The target is a carrier domain-containing protein from Empedobacter, and the sequence shown may be only one domain of it. The binder is a nanobody.

Target sequence: MTLTDSIGKIITEIKYCYNPENKYGLQEFESFIKIDNDKLIQIPYFPTEEWNESETLKKFELARKVESKLIELILNLKIINYHFKYFENELDEMEKAIIELENGLYITEKNGPFGLTDVDLHSMHTIEFLKLKENIESEFEIKPLIIQ
Starting binder sequence: QVQLQESGGGLVQPGGSLRLSCAASGFTVDRSIVGWFRQAPGKEREFVAASRPRYRTTNYADSVKGRFTISTDNAKNTVYLQMNSLNSGDTAVYYCAALVAEYDSSGNYVRRTYWGQGTQVTVSS

Structure prediction before any mutation:
């Protein structure tokens, strides 16, 4: 399944994989997102990423369900687009995509390398996202997967 | 295998300076996120400094801002922490850390944090 295949699909479930013994446990915190009550995706690093469904399902079954106000906001929303950060036209491989959802909601995994005690899903609305793009340093650019 | 080895810790007087080094192997420092953490006795490990060498960006804890400088040498694949104007509050074990992008056994792209074994810094009068 490619990223383009997920556009227009509805988020129906989210689970987390998180190891609490590692307070800086970024390598073990991952969001697993079920779409259309069927396929599984993760927040991608690459525009060309493809999800291996059998391995993603295995991780999803081991992940735990976490209730939060953020999860309630994103359930039943469609995926509209993916946004990727570039430095001098080269993909920033250390940053996950920002997922654009319907109703002007954007989500990402918090990605602070060494202030990481609060690694989780984060959201922003369109105005915050536009400020992020406007305030980015000139060598950086945020580009959509799907040009609309 | 990813390995991080700290060196340069020791005893220093208040107001003194010290430079820590972290030799890295198994990944390229330039394409990673690298940093320093510290842990004083009876306290939780805390963030000190981080760098994204490729993008030449740095971030510091407020308690060390203006006194400490993180830097890298890509030719030596080494991370440094220059510590100036040291005080007793800086006494801790200092850990080098790296966030490395890699594929897991499932073929998924993940970021994983690796830690050094630590080096002791003691600031005493």
């Amino acid at each position: 399944m490619t990223l383009t295949d997920s556009i227009g699909k509805i988020i129906t479930e989210i689970k987390y994989c998180y190891n609490p013994e590692n307070k800086y446990g970024l390598q073990e915190f991952e969001s697993f997102i079920k779409i259309d009550n069927d396929k599984l995706i993760q927040i991608p690093y690459f525009p060309t990423e493809e999800w291996n469904e059998s391995e993603t399902l295995k991780k999803f079954e081991l992940a735990r369900k976490v209730e939060s106000k953020l999860i309630e906001l994103i359930l039943n929303l469609k995926i509209i687009n993916y946004h990727f950060k570039y430095f001098e036209n080269e993909l920033d491989e250390m940053e996950k995509a920002i997922i654009e959802l319907e109703n002007g909601l954007y989500i990402t995994e918090k990605n602070g390398p060494f202030g990481l005690t609060d690694v989780d899903l984060h959201s922003m609305h369109t105005i915050e996202f536009l400020k992020l793009k406007e305030n980015i340093e000139s060598e950086f650019e945020i580009k959509p997967l799907i040009i609309q | 295998q990813v390995q991080l080895q700290e060196s340069g810790g020791g005893l220093v007087q208040p107001g003194g300076s010290l430079r820590l080094s972290c030799a890295a192997s198994g990944f390229t420092v330039d394409r990673s996120i690298v940093g320093w953490f510290r842990q004083a006795p009876g306290k939780e490990r805390e963030f000190v400094a981080a760098s994204r060498p490729r993008y030449r960006t740095t971030n510091y804890a407020d308690s060390v801002k203006g006194r400490f400088t993180i830097s890298t040498d890509n030719a030596k694949n080494t991370v440094y922490l220059q510590m100036n104007s040291l005080n007793s509050g800086d006494t801790a074990v200092y850990y080098c850390a790296a966030l490395v992008a890699e594929y897991d056994s499932s073929g998924n792209y993940v970021r994983r944090t690796y830690w050094g074994q630590g080096t002791q810094v003691t600031v005493s009068s």

Every structure and every change in binding described here is computed by a model; none of it has been measured.

### Trial 1: R54->K + A97->S

The first variant changes two binder residues. R54, in CDR2, forms a salt bridge with the target's E90. A97, in CDR3, only grazes the target's F114. Up, down, or flat: binding after R54->K + A97->S?

Flat, by prediction. K54 keeps the salt bridge with E90, while S97 has no lasting contact. The likely reason is that lysine preserves the positive charge, and A97 had little contact to lose. The starting design remains the current lead.

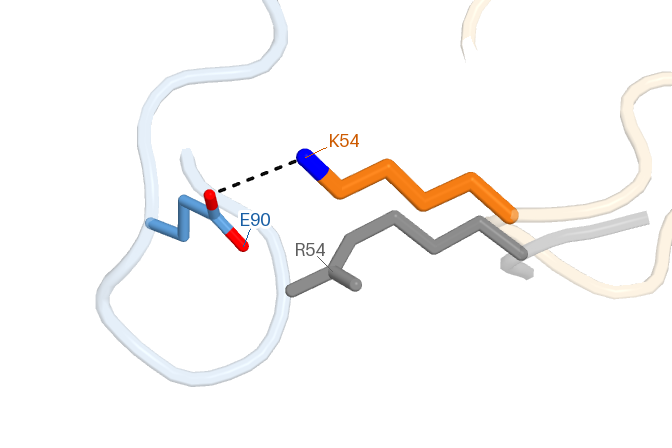
R54->K on the binder, with the old side chain in gray, the new one in orange and the target's E90 in blue. Throughout, dashed lines are the polar contacts of just the one model drawn; the text follows the consensus of the predictions, so the two can differ.

### Trial 2: R52->G + S106->T

R52, in CDR2, forms salt bridges with the target's D92 and E95. S106, in CDR3, hydrogen-bonds to E55 and packs against it. How does R52->G + S106->T change affinity for the target?

It probably lowers it, by a plain margin. The model cannot place either new residue reliably, so their contacts are uncertain. Glycine has no side chain to answer two acidic residues, which may explain part of the loss, but the share due to S106->T is unknown. The lead stays as it was.

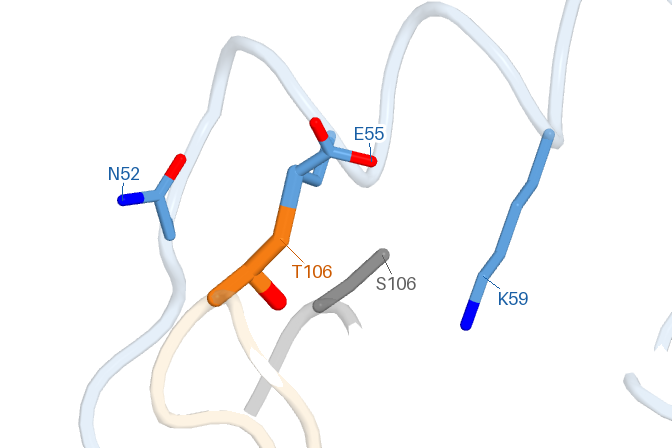
S106->T on the binder, near target residues N52, E55 and K59.

### Trial 3: Y55->I + T113->A

Y55, in CDR2, packs against the target's F87, D92 and F140 and hydrogen-bonds to D92. T113, late in CDR3, brushes L26, Q27 and F114. Is the effect of Y55->I + T113->A on affinity positive, negative, or null?

Positive, in the model's estimate, and plainly so. I55 gives up D92 but still packs on F87 and F140, and A113 lightly touches N22 and L26. Nearby, R56 gains a salt bridge with E88. A compact, apolar side chain may suit the two phenylalanines, though the pair cannot be separated. Both substitutions are carried forward in the new current lead.

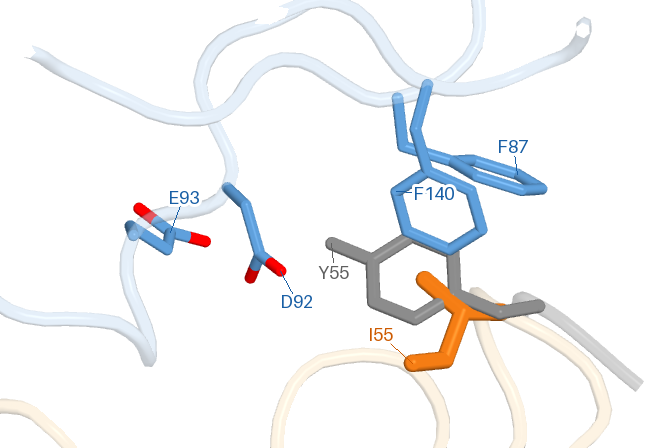
Y55->I on the binder, near target residues F87, D92, E93 and F140.

### Trial 4: Y103->F + G107->L

Both residues are in CDR3. Y103 lightly touches the target's F46, and G107 has no steady contact with the target. Up, down, or flat: binding after Y103->F + G107->L?

Flat, as modelled. F103 still only skims F46, and L107 finds nothing steady to hold. Removing a hydroxyl or adding an apolar side chain probably matters little where the target is barely engaged. The current lead is unchanged.

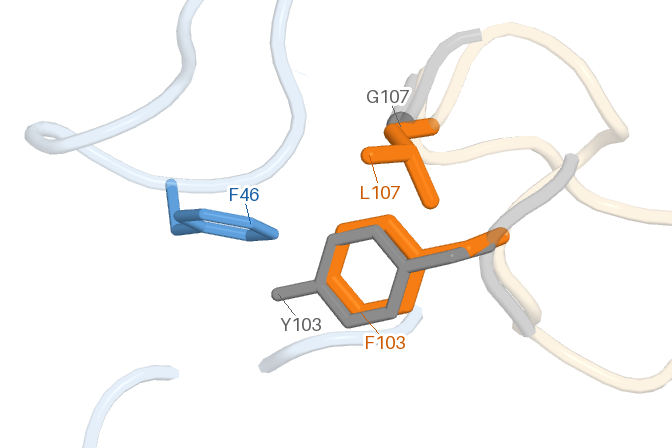
Y103->F and G107->L on the binder, near the target's F46.

### Trial 5: Y109->F + R112->H

Again both residues are in CDR3. Y109 packs against the target's Y45 and F46, and R112 forms a salt bridge with E21. How does Y109->F + R112->H change affinity for the target?

It probably raises it, by a plain margin. F109 keeps both aromatic neighbors and adds a hydrogen bond from its own backbone to Q42. H112 loses the salt bridge and merely brushes E28. Elsewhere on the binder, F47 now packs on F114, N108 on W51 and V110 on E30. Phenylalanine, being less polar than tyrosine, may sit better against Y45 and F46, but the gain belongs to the pair. Both substitutions join the current lead.

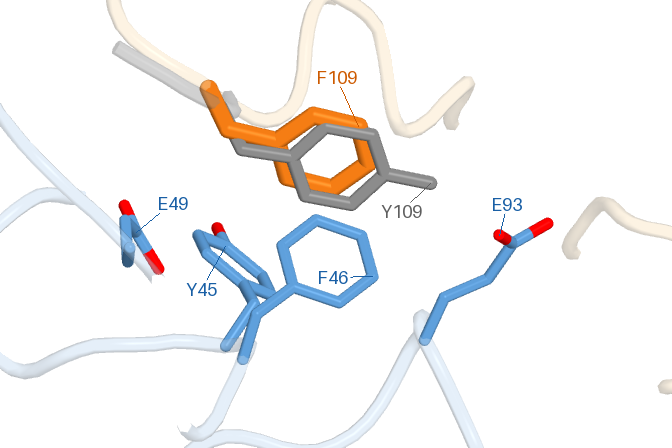
Y109->F on the binder, near target residues Y45, F46, E49 and E93.

### Trial 6: R56->Y + A113->D

R56, in CDR2, packs on the target's F87 and forms a salt bridge with E88. A113, in CDR3, packs on L26 and E28 and makes a backbone hydrogen bond to E28. Is the effect of R56->Y + A113->D on affinity positive, negative, or null?

Negative, and the predicted loss is large. Y56 still packs on F87 but cannot replace the salt bridge, and D113 only grazes K23. Contacts from D104, S106 and N108 to K59, E55 and W51 also disappear. A likely contributor is the loss of positive charge beside E88, together with a charged group replacing a small apolar one near L26. The lead stands.

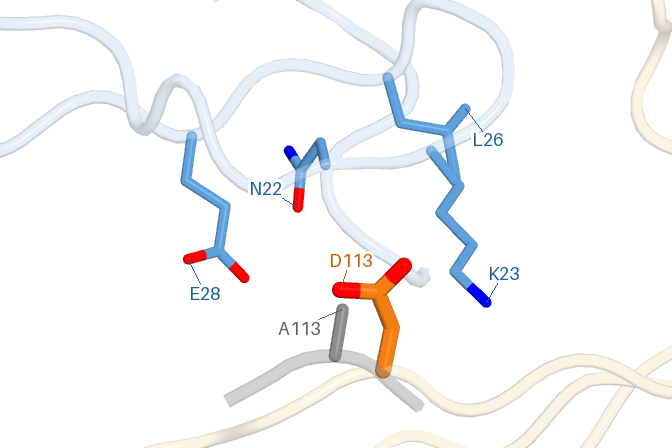
A113->D on the binder, near target residues N22, K23, L26 and E28.

### Trial 7: R31->Y + H112->Y

R31, in CDR1, forms salt bridges with the target's E90 and E93. H112, in CDR3, barely meets E28. Up, down, or flat: binding after R31->Y + H112->Y?

Down, with a large computed drop. Neither tyrosine holds a steady contact. A97 gains packing on F114, but D104, S106 and N108 lose theirs with K59, E55 and W51. Tyrosine carries no positive charge to pair with two glutamates, which probably counts against it at position 31. The current lead is kept.

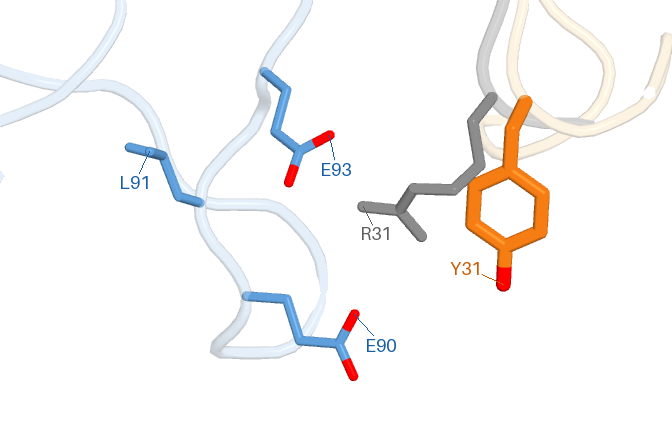
R31->Y on the binder, near target residues E90, L91 and E93.

### Trial 8: R54->I + N108->S

In the lead, the side chain of R54 hydrogen-bonds to the backbone of the target's E90 and L91, and it also packs on E90 and forms a salt bridge with it. N108, in CDR3, packs on W51 and hydrogen-bonds to T56 and to the backbone of N52. How does R54->I + N108->S change affinity for the target?

It probably lowers it, and by a lot. I54 packs on F87 instead, and S108 just touches K59. I55, F109 and V110 each lose a contact too. Isoleucine cannot pair with E90, and serine is probably too short to replace what asparagine reached. The lead is unchanged.

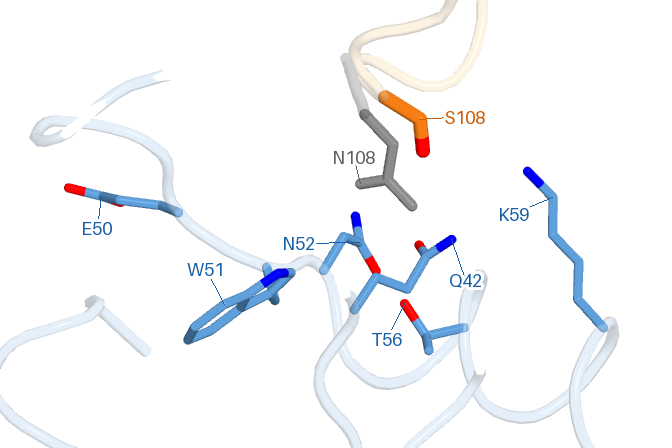
N108->S on the binder, near target residues Q42, E50, W51, N52, T56 and K59.

### Trial 9: R31->N + A101->L

R31 holds its salt bridges with the target's E90 and E93, while A101, in CDR3, lightly touches E93 and M94. Is the effect of R31->N + A101->L on affinity positive, negative, or null?

Negative, with a large predicted loss. L101 does gain packing on Y45, F46 and E93, but N31 only skims M94, and N108 loses its contacts with W51, N52 and T56. The extra apolar packing seems not to make up for the missing charge at position 31. Neither substitution is kept.

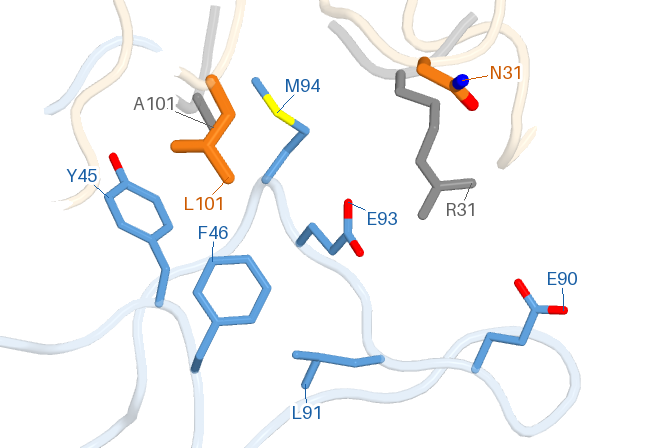
R31->N and A101->L on the binder, near target residues Y45, F46, E90, L91, E93 and M94.

### Trial 10: R31->N + D104->N

Here R31, with its salt bridges to the target's E90 and E93, is changed alongside D104, a CDR3 residue that forms a salt bridge with K59. Up, down, or flat: binding after R31->N + D104->N?

Down, and the model expects a large fall. N31 grazes M94 and N104 grazes K59, so both sites lose their salt bridges. F47, F109 and V110 also let go of contacts, although A97 gains packing on F114. Asparagine is polar but uncharged, a probable weakness at both positions. The lead remains.

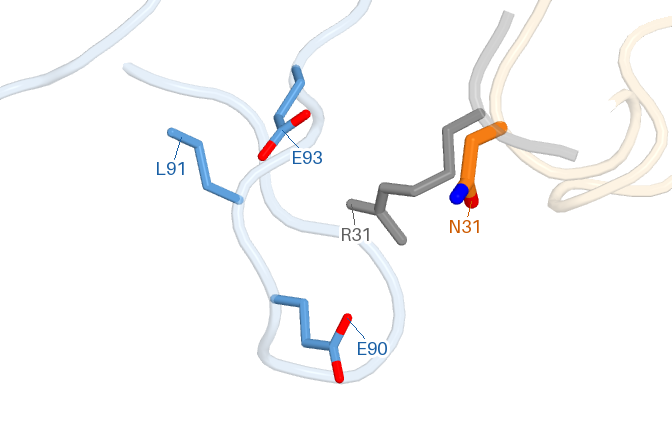
R31->N on the binder, near target residues E90, L91 and E93.

### Trial 11: F109->Y + A113->T

F109 packs on the target's Y45 and F46, and its backbone hydrogen-bonds to Q42. A113 packs on L26 and E28, with a backbone hydrogen bond to E28. How does F109->Y + A113->T change affinity for the target?

It probably lowers it, by a plain margin. Y109 keeps its packing but loses the backbone bond to Q42, and T113 only brushes L26 and E28. Both new side chains add a hydroxyl, and that added polarity may fit these spots less well. The current lead holds.

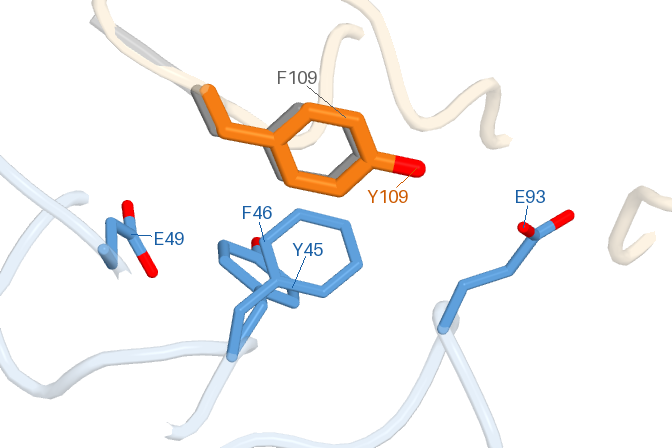
F109->Y on the binder, near target residues Y45, F46, E49 and E93.

### Trial 12: V34->I + F109->M

V34, in CDR1, just reaches the target's F114. F109 has the same packing on Y45 and F46 and the same backbone bond to Q42 as before. Is the effect of V34->I + F109->M on affinity positive, negative, or null?

Negative, with a large modelled loss. I34 touches F114 as lightly as valine did. M109 packs on Y45, F46 and E93 but loses the backbone bond to Q42, while S106 and N108 lose contacts with E55, W51 and N52. Methionine is apolar but not aromatic, which may matter beside Y45 and F46. The lead is not replaced.

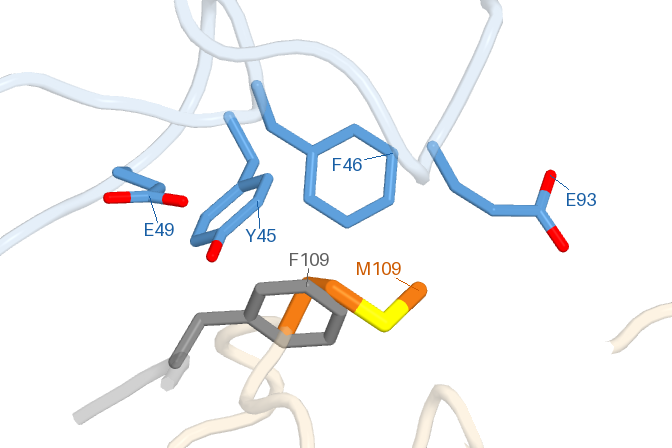
F109->M on the binder, near target residues Y45, F46, E49 and E93.

### Trial 13: R31->H + A98->L

R31 still bridges to the target's E90 and E93. A98, in CDR3, barely contacts L26. Up, down, or flat: binding after R31->H + A98->L?

Down, by a large predicted margin. H31 skims M94 and L98 skims F114. R54 and A97 gain some packing, but R56 loses its salt bridge with E88 and N108 loses W51 and N52. Histidine is often uncharged near neutral pH, so it is probably a poor stand-in for arginine here. The lead carries on unchanged.

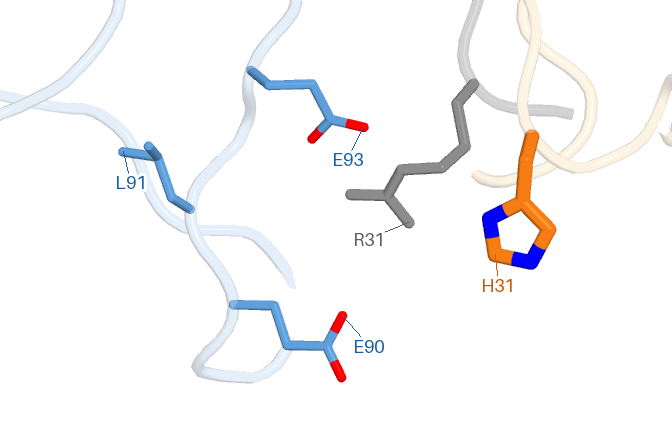
R31->H on the binder, near target residues E90, L91 and E93.

### Trial 14: I55->F + H112->R

I55 packs on the target's F87 and F140, and H112 lightly touches E28. How does I55->F + H112->R change affinity for the target?

It probably lowers it, and the computed effect is large. F55 keeps both phenylalanines and adds D92, so its own contacts do not explain the result. R112 has no steady contact, R52 loses M94, and N108 loses W51 and N52. Phenylalanine's greater bulk may be a problem, but that is a tentative reading. The lead keeps I55 and H112.

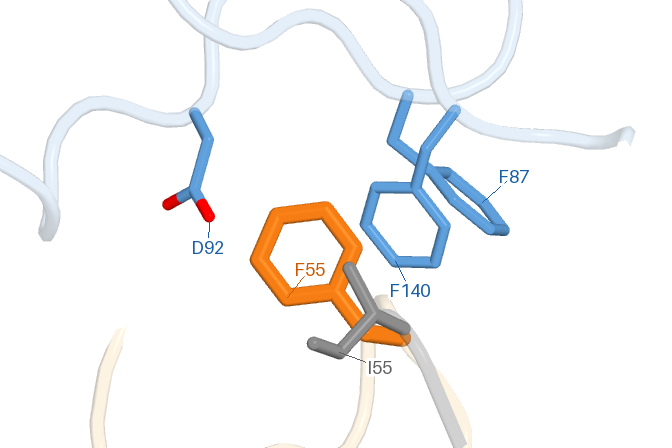
I55->F on the binder, near target residues F87, D92 and F140.

### Trial 15: S106->R + R111->Y

S106 packs on the target's E55 and makes a backbone hydrogen bond to N52. R111, also in CDR3, packs on and hydrogen-bonds to Y45, forms a salt bridge with the target's E109, and makes a backbone hydrogen bond to E30; it also lies near the like-charged K96. Is the effect of S106->R + R111->Y on affinity positive, negative, or null?

Negative, with a large expected loss. R106 keeps the contacts of S106 but comes close to the target's K58. Y111 packs on Y45 and M94 and hydrogen-bonds to the backbone of E93, without the salt bridge. F47, D104 and N108 lose contacts as well. Repulsion from K58 and the lost charge pairing with E109 are both plausible causes. The lead is retained.

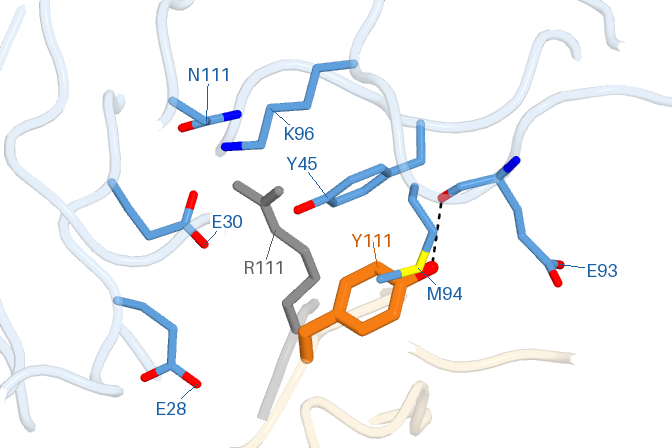
R111->Y on the binder, near target residues E28, E30, Y45, E93, M94, K96 and N111.

### Trial 16: I33->N + N108->M

I33, in CDR1, packs on the target's M94 and F114. N108 packs on W51 and hydrogen-bonds to T56 and to the backbone of N52. Up, down, or flat: binding after I33->N + N108->M?

Up, by a plain predicted margin. N33 keeps F114 but drops M94. M108 gives up the hydrogen bonds and packs on F32, Q42, W51, T56 and K59. F109 also gains packing on E93. The longer, apolar methionine probably buries more surface, while the contacts offer no clear benefit from N33. Both substitutions enter the lead.

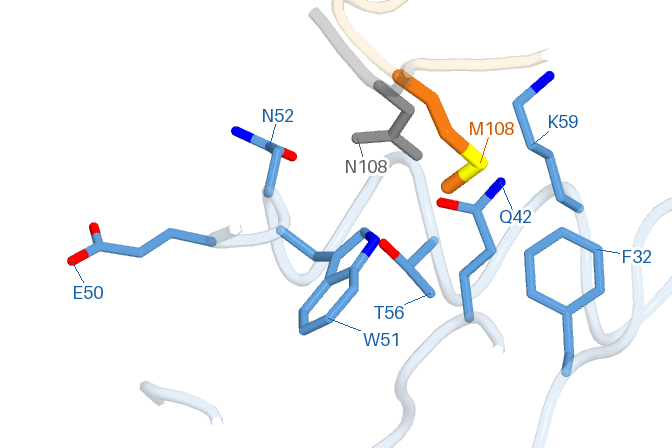
N108->M on the binder, near target residues F32, Q42, E50, W51, N52, T56 and K59.

### The final design

This last variant is the best of the series, with a large predicted improvement over the start. It carries Y55->I, T113->A, Y109->F, R112->H, I33->N and N108->M.

Final binder sequence: QVQLQESGGGLVQPGGSLRLSCAASGFTVDRSNVGWFRQAPGKEREFVAASRPRIRTTNYADSVKGRFTISTDNAKNTVYLQMNSLNSGDTAVYYCAALVAEYDSSGMFVRHAYWGQGTQVTVSS

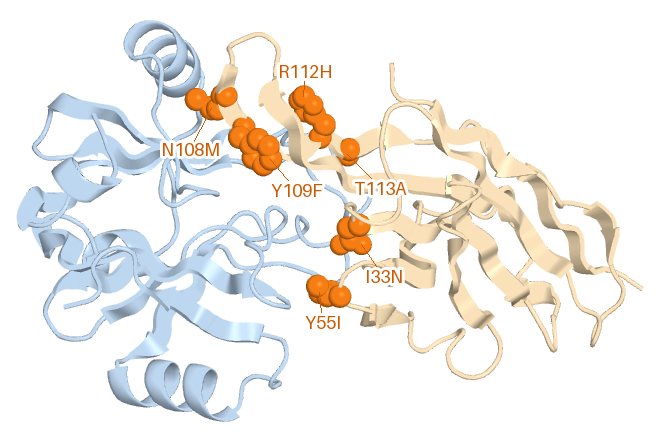
The whole final complex, with the target in pale blue, the binder in pale orange and the side chains that differ from the start as orange spheres.

### What this target wants from a binder

The predictions favor positive charge facing the target's acidic stretch from E88 to E95. R31 is the most consistent case: tyrosine, asparagine and histidine all come with large predicted losses, though always beside a second substitution. At position 54, lysine is tolerated and isoleucine is not favored, again in pairs. Keeping R52 and R56 also looks wise, as does keeping D104 opposite K59 and R111 opposite the target's E109.

Between the charges, the predictions favor fitted apolar contacts. Position 55 seems to want a compact apolar side chain against F87 and F140, position 109 a phenylalanine against Y45 and F46, and position 113 a small alanine near L26. Position 108 appears to reward the reach of methionine across F32 and W51, and serine there seems too small.

The things to avoid are uncharged replacements for the key arginines, added polarity or charge at 113, and an arginine at 106, close to K58. New packing is not enough by itself, as A101->L shows when it arrives with the loss of R31. Because every variant changes two residues, these remain leanings rather than proven single effects.